# Substitutions in a nanobody against a Fonsecaea YCII-related protein

The starting design was a 112-residue nanobody (VHH), modelled against a helical stretch and a loop of a YCII-related domain-containing protein from Fonsecaea. Nothing was assayed: all structures and effects on binding were predicted by a model.

Target sequence: MATAPPQKSEWLIVVHDLPDTADRRRELLPKHGEDRKNDPAGFWVFGGALLDEPALAGKPISMTGSCMLAYAESKEEILERLERDVLVTGKVWDWEKLQVYPFWRPARPSI

Starting nanobody: EVQLVESGGGLVQAGGSLRLSCVASGITLEDSWNAWYRQPPGNERDWVATIYDGSTNYADSVKGRFTVSRDNAKNTLYLQMNSLEPEDTATYYCWDNVESIWGQGTLVTVSS

Predicted starting complex, target first:
Amino acid sequence: MATAPPQKSEWLIVVHDLPDTADRRRELLPKHGEDRKNDPAGFWVFGGALLDEPALAGKPISMTGSCMLAYAESKEEILERLERDVLVTGKVWDWEKLQVYPFWRPARPSI
Amino acid sequence: EVQLVESGGGLVQAGGSLRLSCVASGITLEDSWNAWYRQPPGNERDWVATIYDGSTNYADSVKGRFTVSRDNAKNTLYLQMNSLEPEDTATYYCWDNVESIWGQGTLVTVSS
């Protein structure tokens, strides 16, 4: 295995925000999105916000965390990218409780 | 090409009102989180209001005075600003979460 070339797989990432960070998250979210847009093509499969309640018309929305699916060679690659994210350096994401899981999707789009 | 274009800024006296518009092309605003931010002169860009599928949130400094809305048929985001104060002077930007893009900004100047 030490001689095999690295291969990419999918990784599910779940992270909750630290307490009382909703305003800071809103201020940093555009920079976070810009940085994600400039990451290598294909690295981010999807991403979204965790909410305290389902998003329904006419009700306020409160983001409480993030969920992402990444396509990467290792957990270490994921951690290296996440630790420099503005939501980590800006103390929005609870880094110590970050969850990263290898992930497999049984039904994948052909393209 | 994806673009957001703000308009409606200008000079207004304290207590007055303005309505800002942000017309989107190349994306559908209905499928996204949209927001207004503002950058006061010499300061960082601050969040003002967010809309997603009819749900809205506001910064404490603008609650009760500003209203964000969206016309999905016109693919346009609006910010109705009432009871304007000199502290509301800023360049106002619209933002789309899905594409992570900004408009060019529209300047609002509130004189006392």

Residues are numbered sequentially along each chain, not by an antibody scheme.

The binder's framework and CDR3 lay on the helical stretch. Its Tyr37, Trp95 and Trp102 gathered around target Pro30, while its Trp47 rested on target Arg26, whose backbone was hydrogen-bonded to Tyr37. Binder Glu99 and Ser100 reached target Lys37 and Gly33, respectively, and binder Asp46 sat near the like charge of target Glu27. CDR2 ran along the target loop from Ala55 to Ile61, and Trp33 of CDR1 touched target Leu51, Ile61 and Met63.

Each mutant was compared with its parent, the best design up to that point.

## S100D

For the S100D mutant, predicted affinity fell relative to the parent. Binder Ser100 had nestled against target Gly33 and hydrogen-bonded to its backbone. The mutant could not be placed reliably. Aspartate cannot donate a hydrogen bond as serine does, and its charge may have been unwelcome near target Glu34.

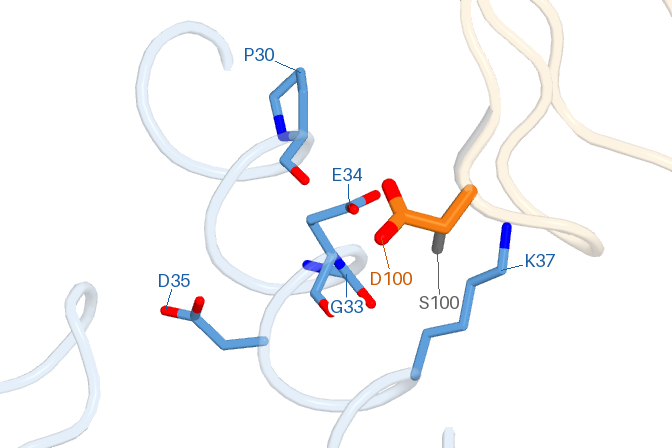
S100D laid onto the parent's pose near target Gly33, Glu34 and Lys37, with the old side chain gray, the new one orange and target residues blue. Only one of the repeated predictions is pictured each time, with dashes for its possible hydrogen bonds; the text goes by what most predictions agree on, which may be fewer bonds.

## D53E/N97K

With D53E/N97K, the modelled binder appeared to bind less tightly. Binder Asp53 had only grazed target Ala57, as binder Asn97 had target Leu29, and the mutant's pose was uncertain. A charged lysine may have suited the leucine poorly, but neither substitution was tested alone.

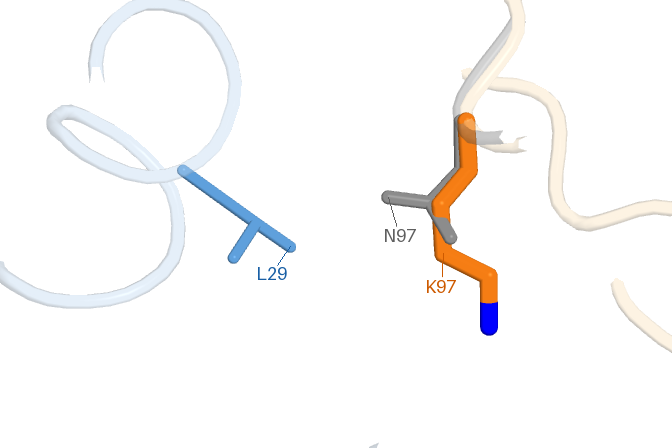
N97K laid onto the parent's pose beside target Leu29.

## G54R/E99P

Binding was predicted to be poorer with G54R/E99P, and no dependable pose emerged. Binder Gly54 had brushed target Gly58, and the backbone of binder Glu99 had hydrogen-bonded to target Lys37. Arginine's bulk or proline's restricted backbone could have been responsible.

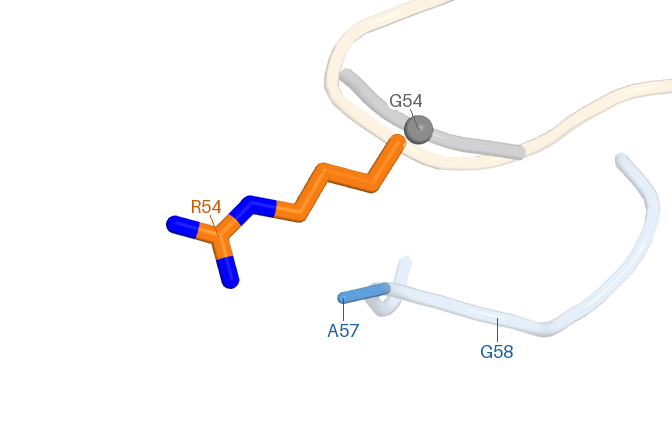
G54R near target Ala57 and Gly58.

## G54S

G54S brought no departure from the parent's predicted affinity. Where glycine had scarcely met target Gly58, the binder's new serine rested on target Ala57. A small side chain apparently fitted here without benefit, and Gly54 was kept.

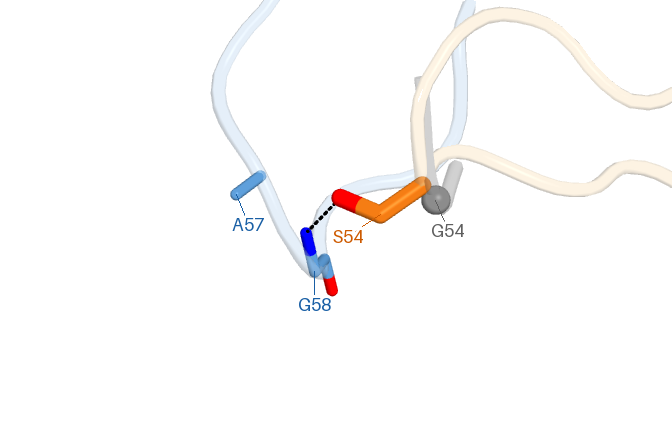
G54S beside target Ala57 and Gly58.

## G54P/W95Q

With G54P/W95Q in place, computed binding was weaker than the parent's, and the pose was unresolved. Glutamine removed the broad CDR3 ring that had covered target Leu29 and Pro30, a plausible cost. Proline may also have strained CDR2 beside target Gly58.

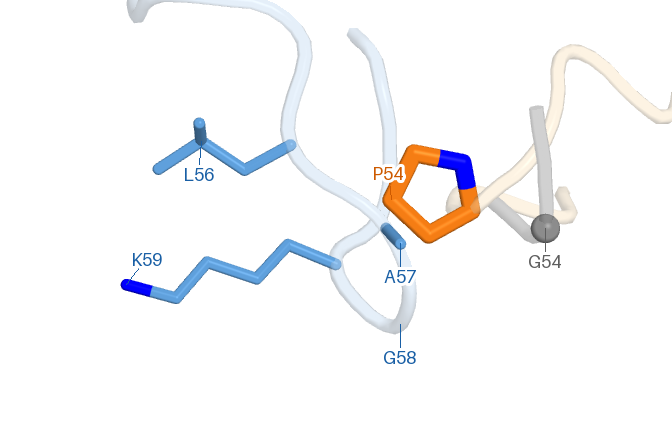
G54P laid onto the parent's pose along target Leu56 to Lys59.

## S55R/E99Q

In the S55R/E99Q mutant, predicted recognition of the target was poorer, with no trustworthy placement. Binder Ser55 had hydrogen-bonded to the backbone of target Leu56 and Lys59 and touched Ile61, a snug arrangement that arginine might not fit. Glutamine could in principle preserve binder Glu99's backbone bond to target Lys37, but removed a nearby opposite charge.

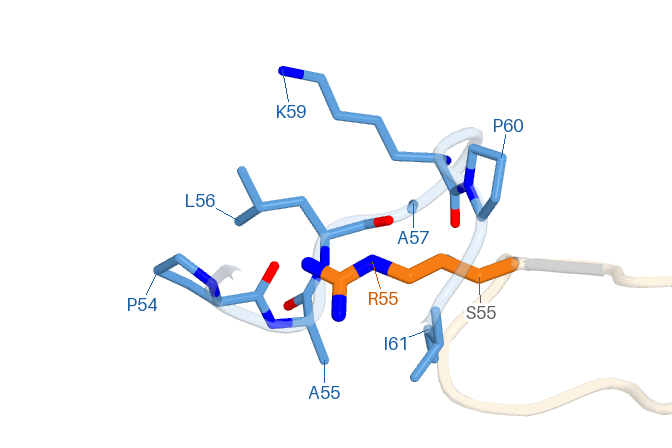
S55R laid onto the parent's pose near target Leu56, Lys59 and Ile61.

## Y52I/N57Q

For the Y52I/N57Q mutant, predicted affinity rose. Binder Ile52 kept tyrosine's contact with target Ala55 and added Ile61, pairing two branched hydrophobic side chains. Binder Asn57 had lain on target Pro60 and Ile61, bonding to the latter's backbone; the longer glutamine instead hydrogen-bonded to target Arg26 and touched Ser62.

Binder Trp33 also shifted from target Leu51 and Ile61 to Leu29, which binder Trp95 left. Either substitution could have driven the gain, and both were carried forward.

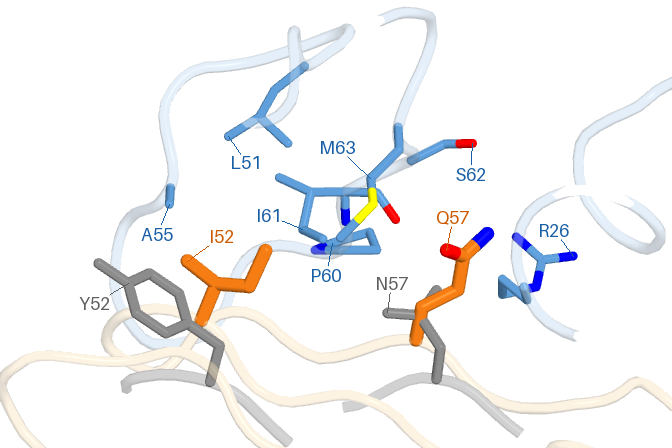
Y52I/N57Q among target Arg26, Ala55, Ile61 and Ser62.

## W33Y/D53E/S55D/N97W

With W33Y/D53E/S55D/N97W, the modelled binder appeared to bind more tightly. Binder Asn97 had lacked a steady partner, whereas tryptophan covered target Leu29 and Met63. Binder Tyr33 retained the old tryptophan's contacts with that same pair, and Trp95 regained Leu29, so aromatic rings now clustered on a hydrophobic patch.

CDR2 moved its grip along the target loop. Position 53 traded a backbone bond with target Ala57 for packing on Ile61. Position 55 left the backbone of target Leu56 and Lys59 to bond with that of Ile61, lying against it and Pro60. Contacts with target Ala55, Gly58 and Ser62 disappeared. No single substitution could be credited, and this mutant became the parent.

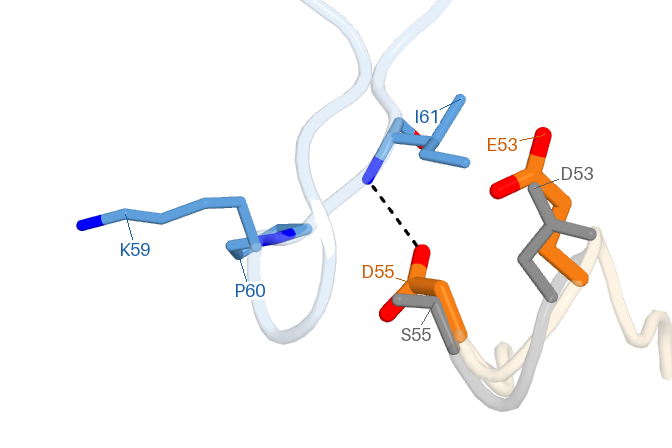
S55D and D53E beside target Lys59, Pro60 and Ile61, with the old binder laid onto the new pose.

## Y33K/E53N

Binding was expected to be much poorer with Y33K/E53N, which yielded no credible pose. Lysine put a charge where binder Tyr33 had covered target Leu29 and Met63, probably a poor match. Asparagine also shortened the side chain that had reached target Ile61.

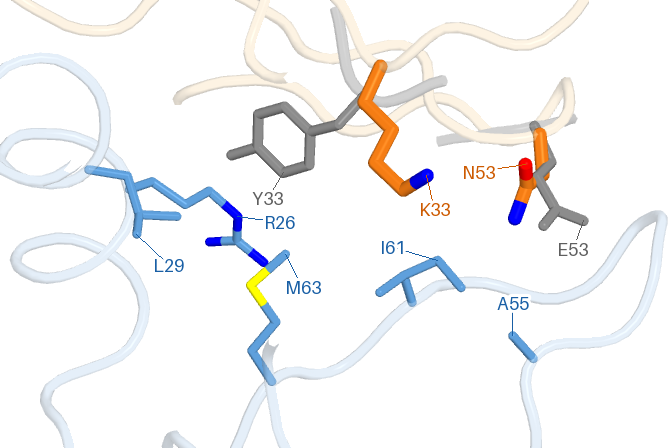
Y33K/E53N near target Leu29, Ile61 and Met63.

## Y33F/I52L/D55E/I101F

Y33F/I52L/D55E/I101F brought a steep decline in predicted affinity, and the binder's position became uncertain. The substitutions removed a hydroxyl from the ring on target Leu29 and Met63, reshaped two side chains against target Ile61, and enlarged a residue that had just skimmed target Lys37. Chemically conservative changes thus proved costly together, for reasons that could not be separated.

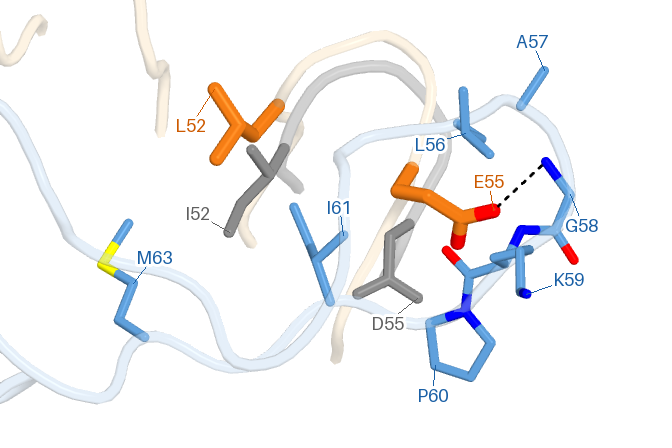
D55E and I52L near target Pro60, Ile61 and Met63.

## D31G

With D31G in place, computed binding was stronger than the parent's. Neither residue at this CDR1 position touched the target consistently, so contacts did not explain the gain. Glycine may have eased the loop's conformation, or removing the charge may have helped. The substitution joined the parent.

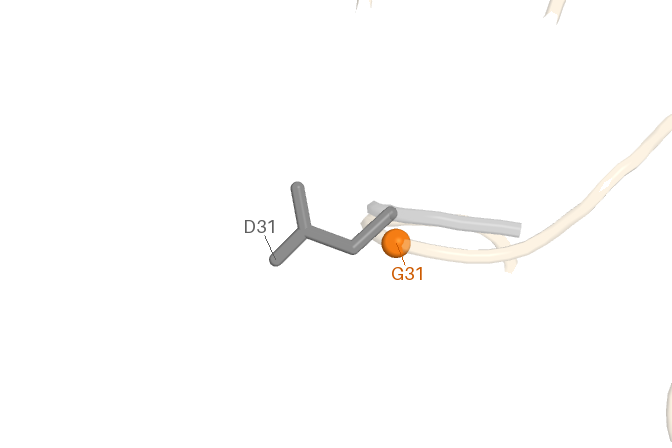
D31G, with no target residue close enough to be drawn.

## Y33W/I52L/D55N/Q57I

In the Y33W/I52L/D55N/Q57I mutant, predicted recognition was far poorer. Binder Ile57 touched target Ile61 but lacked the amide through which glutamine could hydrogen-bond; the parent's bonds from this position to target Arg26 and the Ile61 backbone were gone. Binder Asn55 moved back to the backbone of target Leu56 and Lys59, while Leu52 stayed on Ile61.

Binder Trp33 added target Ala49, but Trp97 slid from target Met63 toward His32 and Gly33, and Glu53 lost target Ile61. The new packing apparently did not repay these losses.

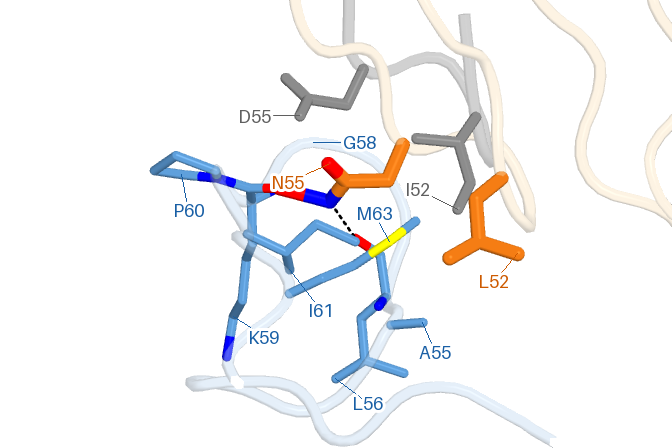
D55N and I52L near target Leu56, Lys59 and Ile61.

## I52Y/Q57D/V98D/S100E

For the I52Y/Q57D/V98D/S100E mutant, predicted affinity fell sharply, and no firm pose was found. Binder Ser100 had by now bonded to the backbone of target Gly33 and Glu34 and to Lys37, a close fit that glutamate probably disrupted. The binder residues facing target Ile61 and Arg26 changed too, as did Val98, which had no regular partner, so the cause remained open.

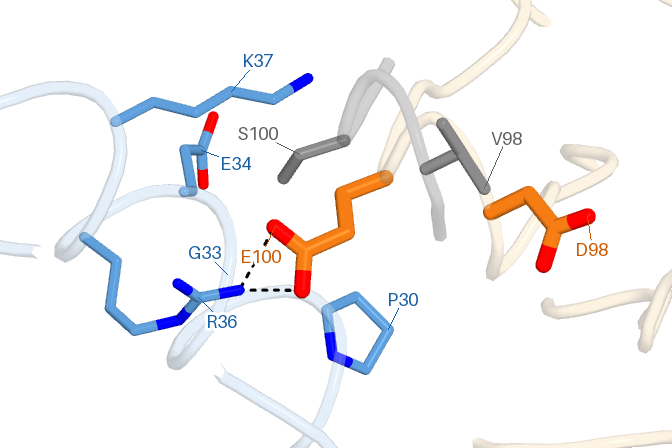
S100E and V98D near target Gly33, Glu34 and Lys37.

## I52Q/W95I

With I52Q/W95I, the modelled binder appeared to bind far less tightly and could not be positioned with confidence. A polar amide replaced the isoleucine on target Ile61, and a smaller side chain replaced the tryptophan on target Leu29 and Pro30. Either could have undermined hydrophobic packing.

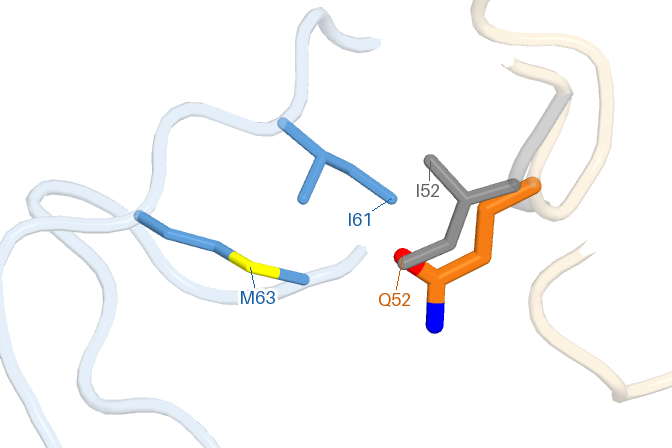
I52Q laid onto the parent's pose beside target Ile61 and Met63.

## Y33W/S100P

Binding was predicted to be much poorer with Y33W/S100P. Binder Pro100 still lay on target Gly33 and Lys37 but, lacking both a hydroxyl and a backbone NH, made none of serine's hydrogen bonds. Binder Glu99 also lost its bond to target Lys37.

Binder Trp33 kept target Leu29 and Met63, yet Trp97 again left Met63, this time for target His32 and Arg36. That shift in both Y33W mutants suggested crowding between the tryptophans, although Y33W was never isolated.

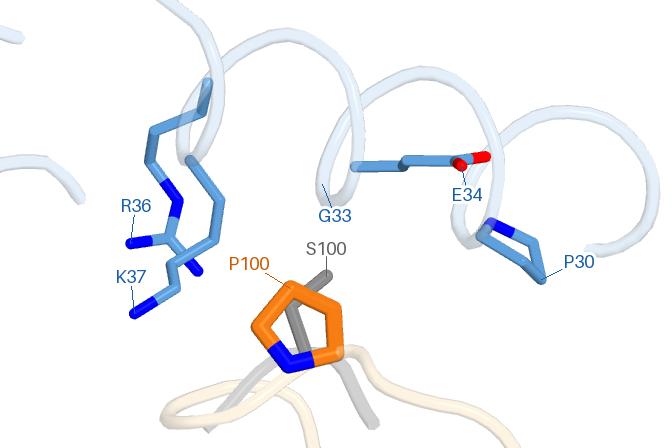
S100P near target Gly33, Glu34 and Lys37.

## N34S/I52Y

N34S/I52Y brought a large decline in predicted affinity. Binder position 34 had no lasting target contact before or after. Binder Tyr52 still met target Ile61, but Glu53 lost that residue and Tyr33 lost target Leu29, hinting that the bulkier ring displaced its neighbours.

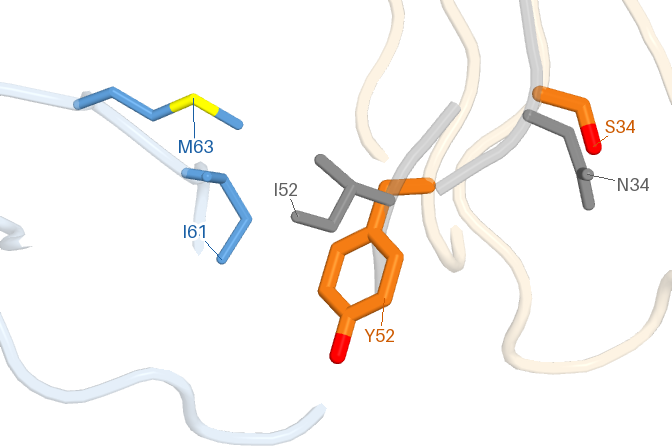
I52Y/N34S with target Ile61 and Met63.

## W95F

With W95F in place, computed binding was far weaker than the parent's, and the pose was in doubt. This lone substitution showed that an aromatic ring was not enough. Tryptophan's larger surface was probably needed over target Leu29 and Pro30, consistent with the losses in the mutants carrying glutamine or isoleucine here.

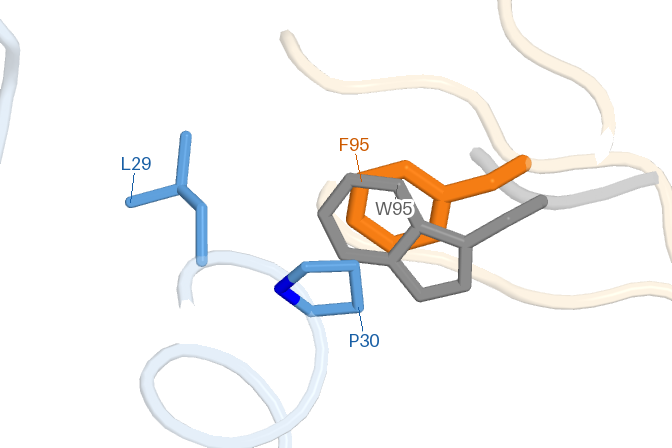
W95F beside target Leu29 and Pro30.

## Y33L/E53D/D55I/S100I

In the Y33L/E53D/D55I/S100I mutant, predicted recognition was much poorer, with no convincing pose. The binder gave up its Tyr33 ring on target Leu29 and Met63 and shortened its reach to target Ile61. Isoleucines replaced polar residues that had bonded to the target backbone at Ile61, Gly33 and Glu34. Any of these changes could have contributed.

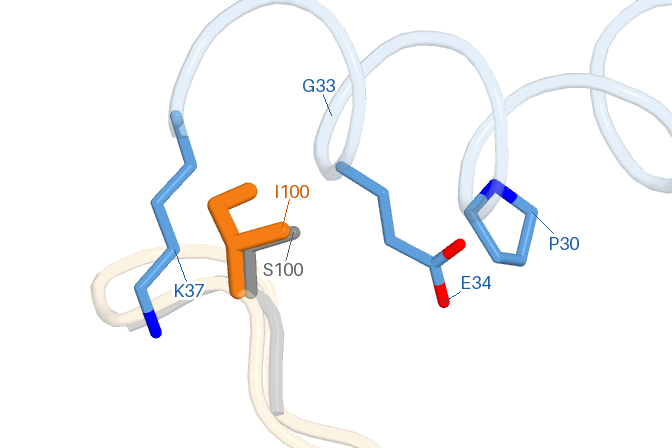
S100I near target Gly33, Glu34 and Lys37.

## I52Y

For the I52Y mutant, predicted affinity fell steeply. Tyrosine kept the contact with target Ile61, but binder Tyr33 again lost target Leu29 and binder Glu53 lost Ile61. I52Y therefore sufficed to reproduce the damage seen with N34S/I52Y. The starting design's residue apparently no longer fitted the remodelled interface, and Ile52 was kept.

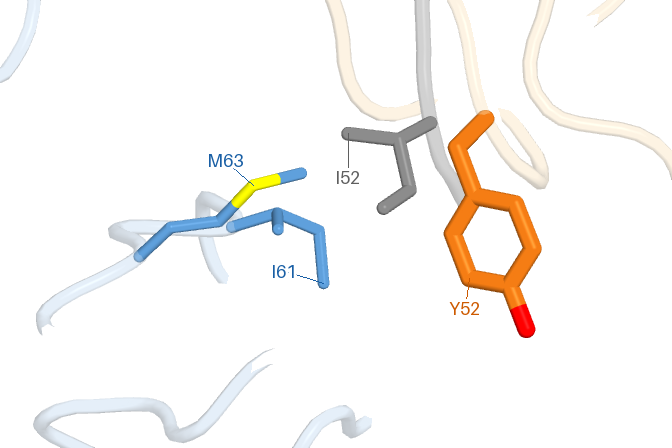
I52Y beside target Ile61 and Met63.

## The final design and what the target favored

The best design carried D31G/W33Y/Y52I/D53E/S55D/N57Q/N97W. It was predicted to bind far better than the starting nanobody, with a confidently modelled interface.

Final nanobody: EVQLVESGGGLVQAGGSLRLSCVASGITLEGSYNAWYRQPPGNERDWVATIIEGDTQYADSVKGRFTVSRDNAKNTLYLQMNSLEPEDTATYYCWDWVESIWGQGTLVTVSS

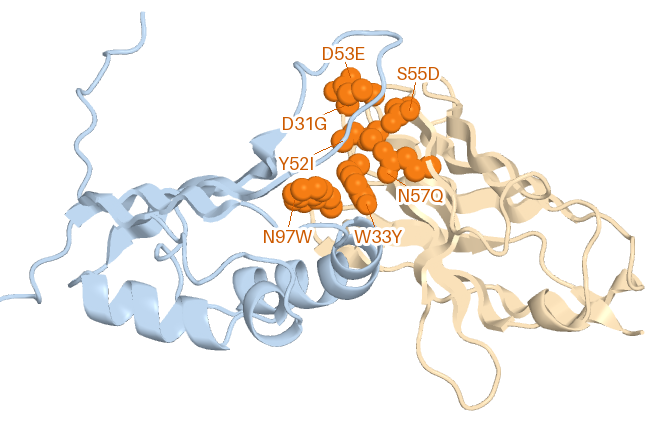
The final complex, with the target pale blue, the binder pale orange and side chains that differ from the start as orange spheres.

The predictions favored aromatic cover for target Leu29, Pro30 and Met63, supplied by binder Tyr33, Trp95 and Trp97. Framework Tyr37, Trp47 and Trp102, never varied, extended it around target Pro30 and Arg26. Against target Ile61 they favored a compact, branched Ile52, accompanied by Glu53 and by hydrogen-bonding Asp55 and Gln57, the last also reaching target Arg26. Beside target Gly33 and Glu34 they favored a small hydrogen-bond donor, Ser100. Away from the contacts, they preferred glycine to aspartate at binder position 31.

The clearest things to avoid, each predicted to weaken binding on its own, were a smaller ring at binder position 95, tyrosine at 52 in the remodelled interface, and aspartate at 100. Combined mutants also cautioned, less firmly, against tryptophan at 33 alongside Trp97, and against trading the polar residues at 55, 57 and 100 for hydrophobic ones.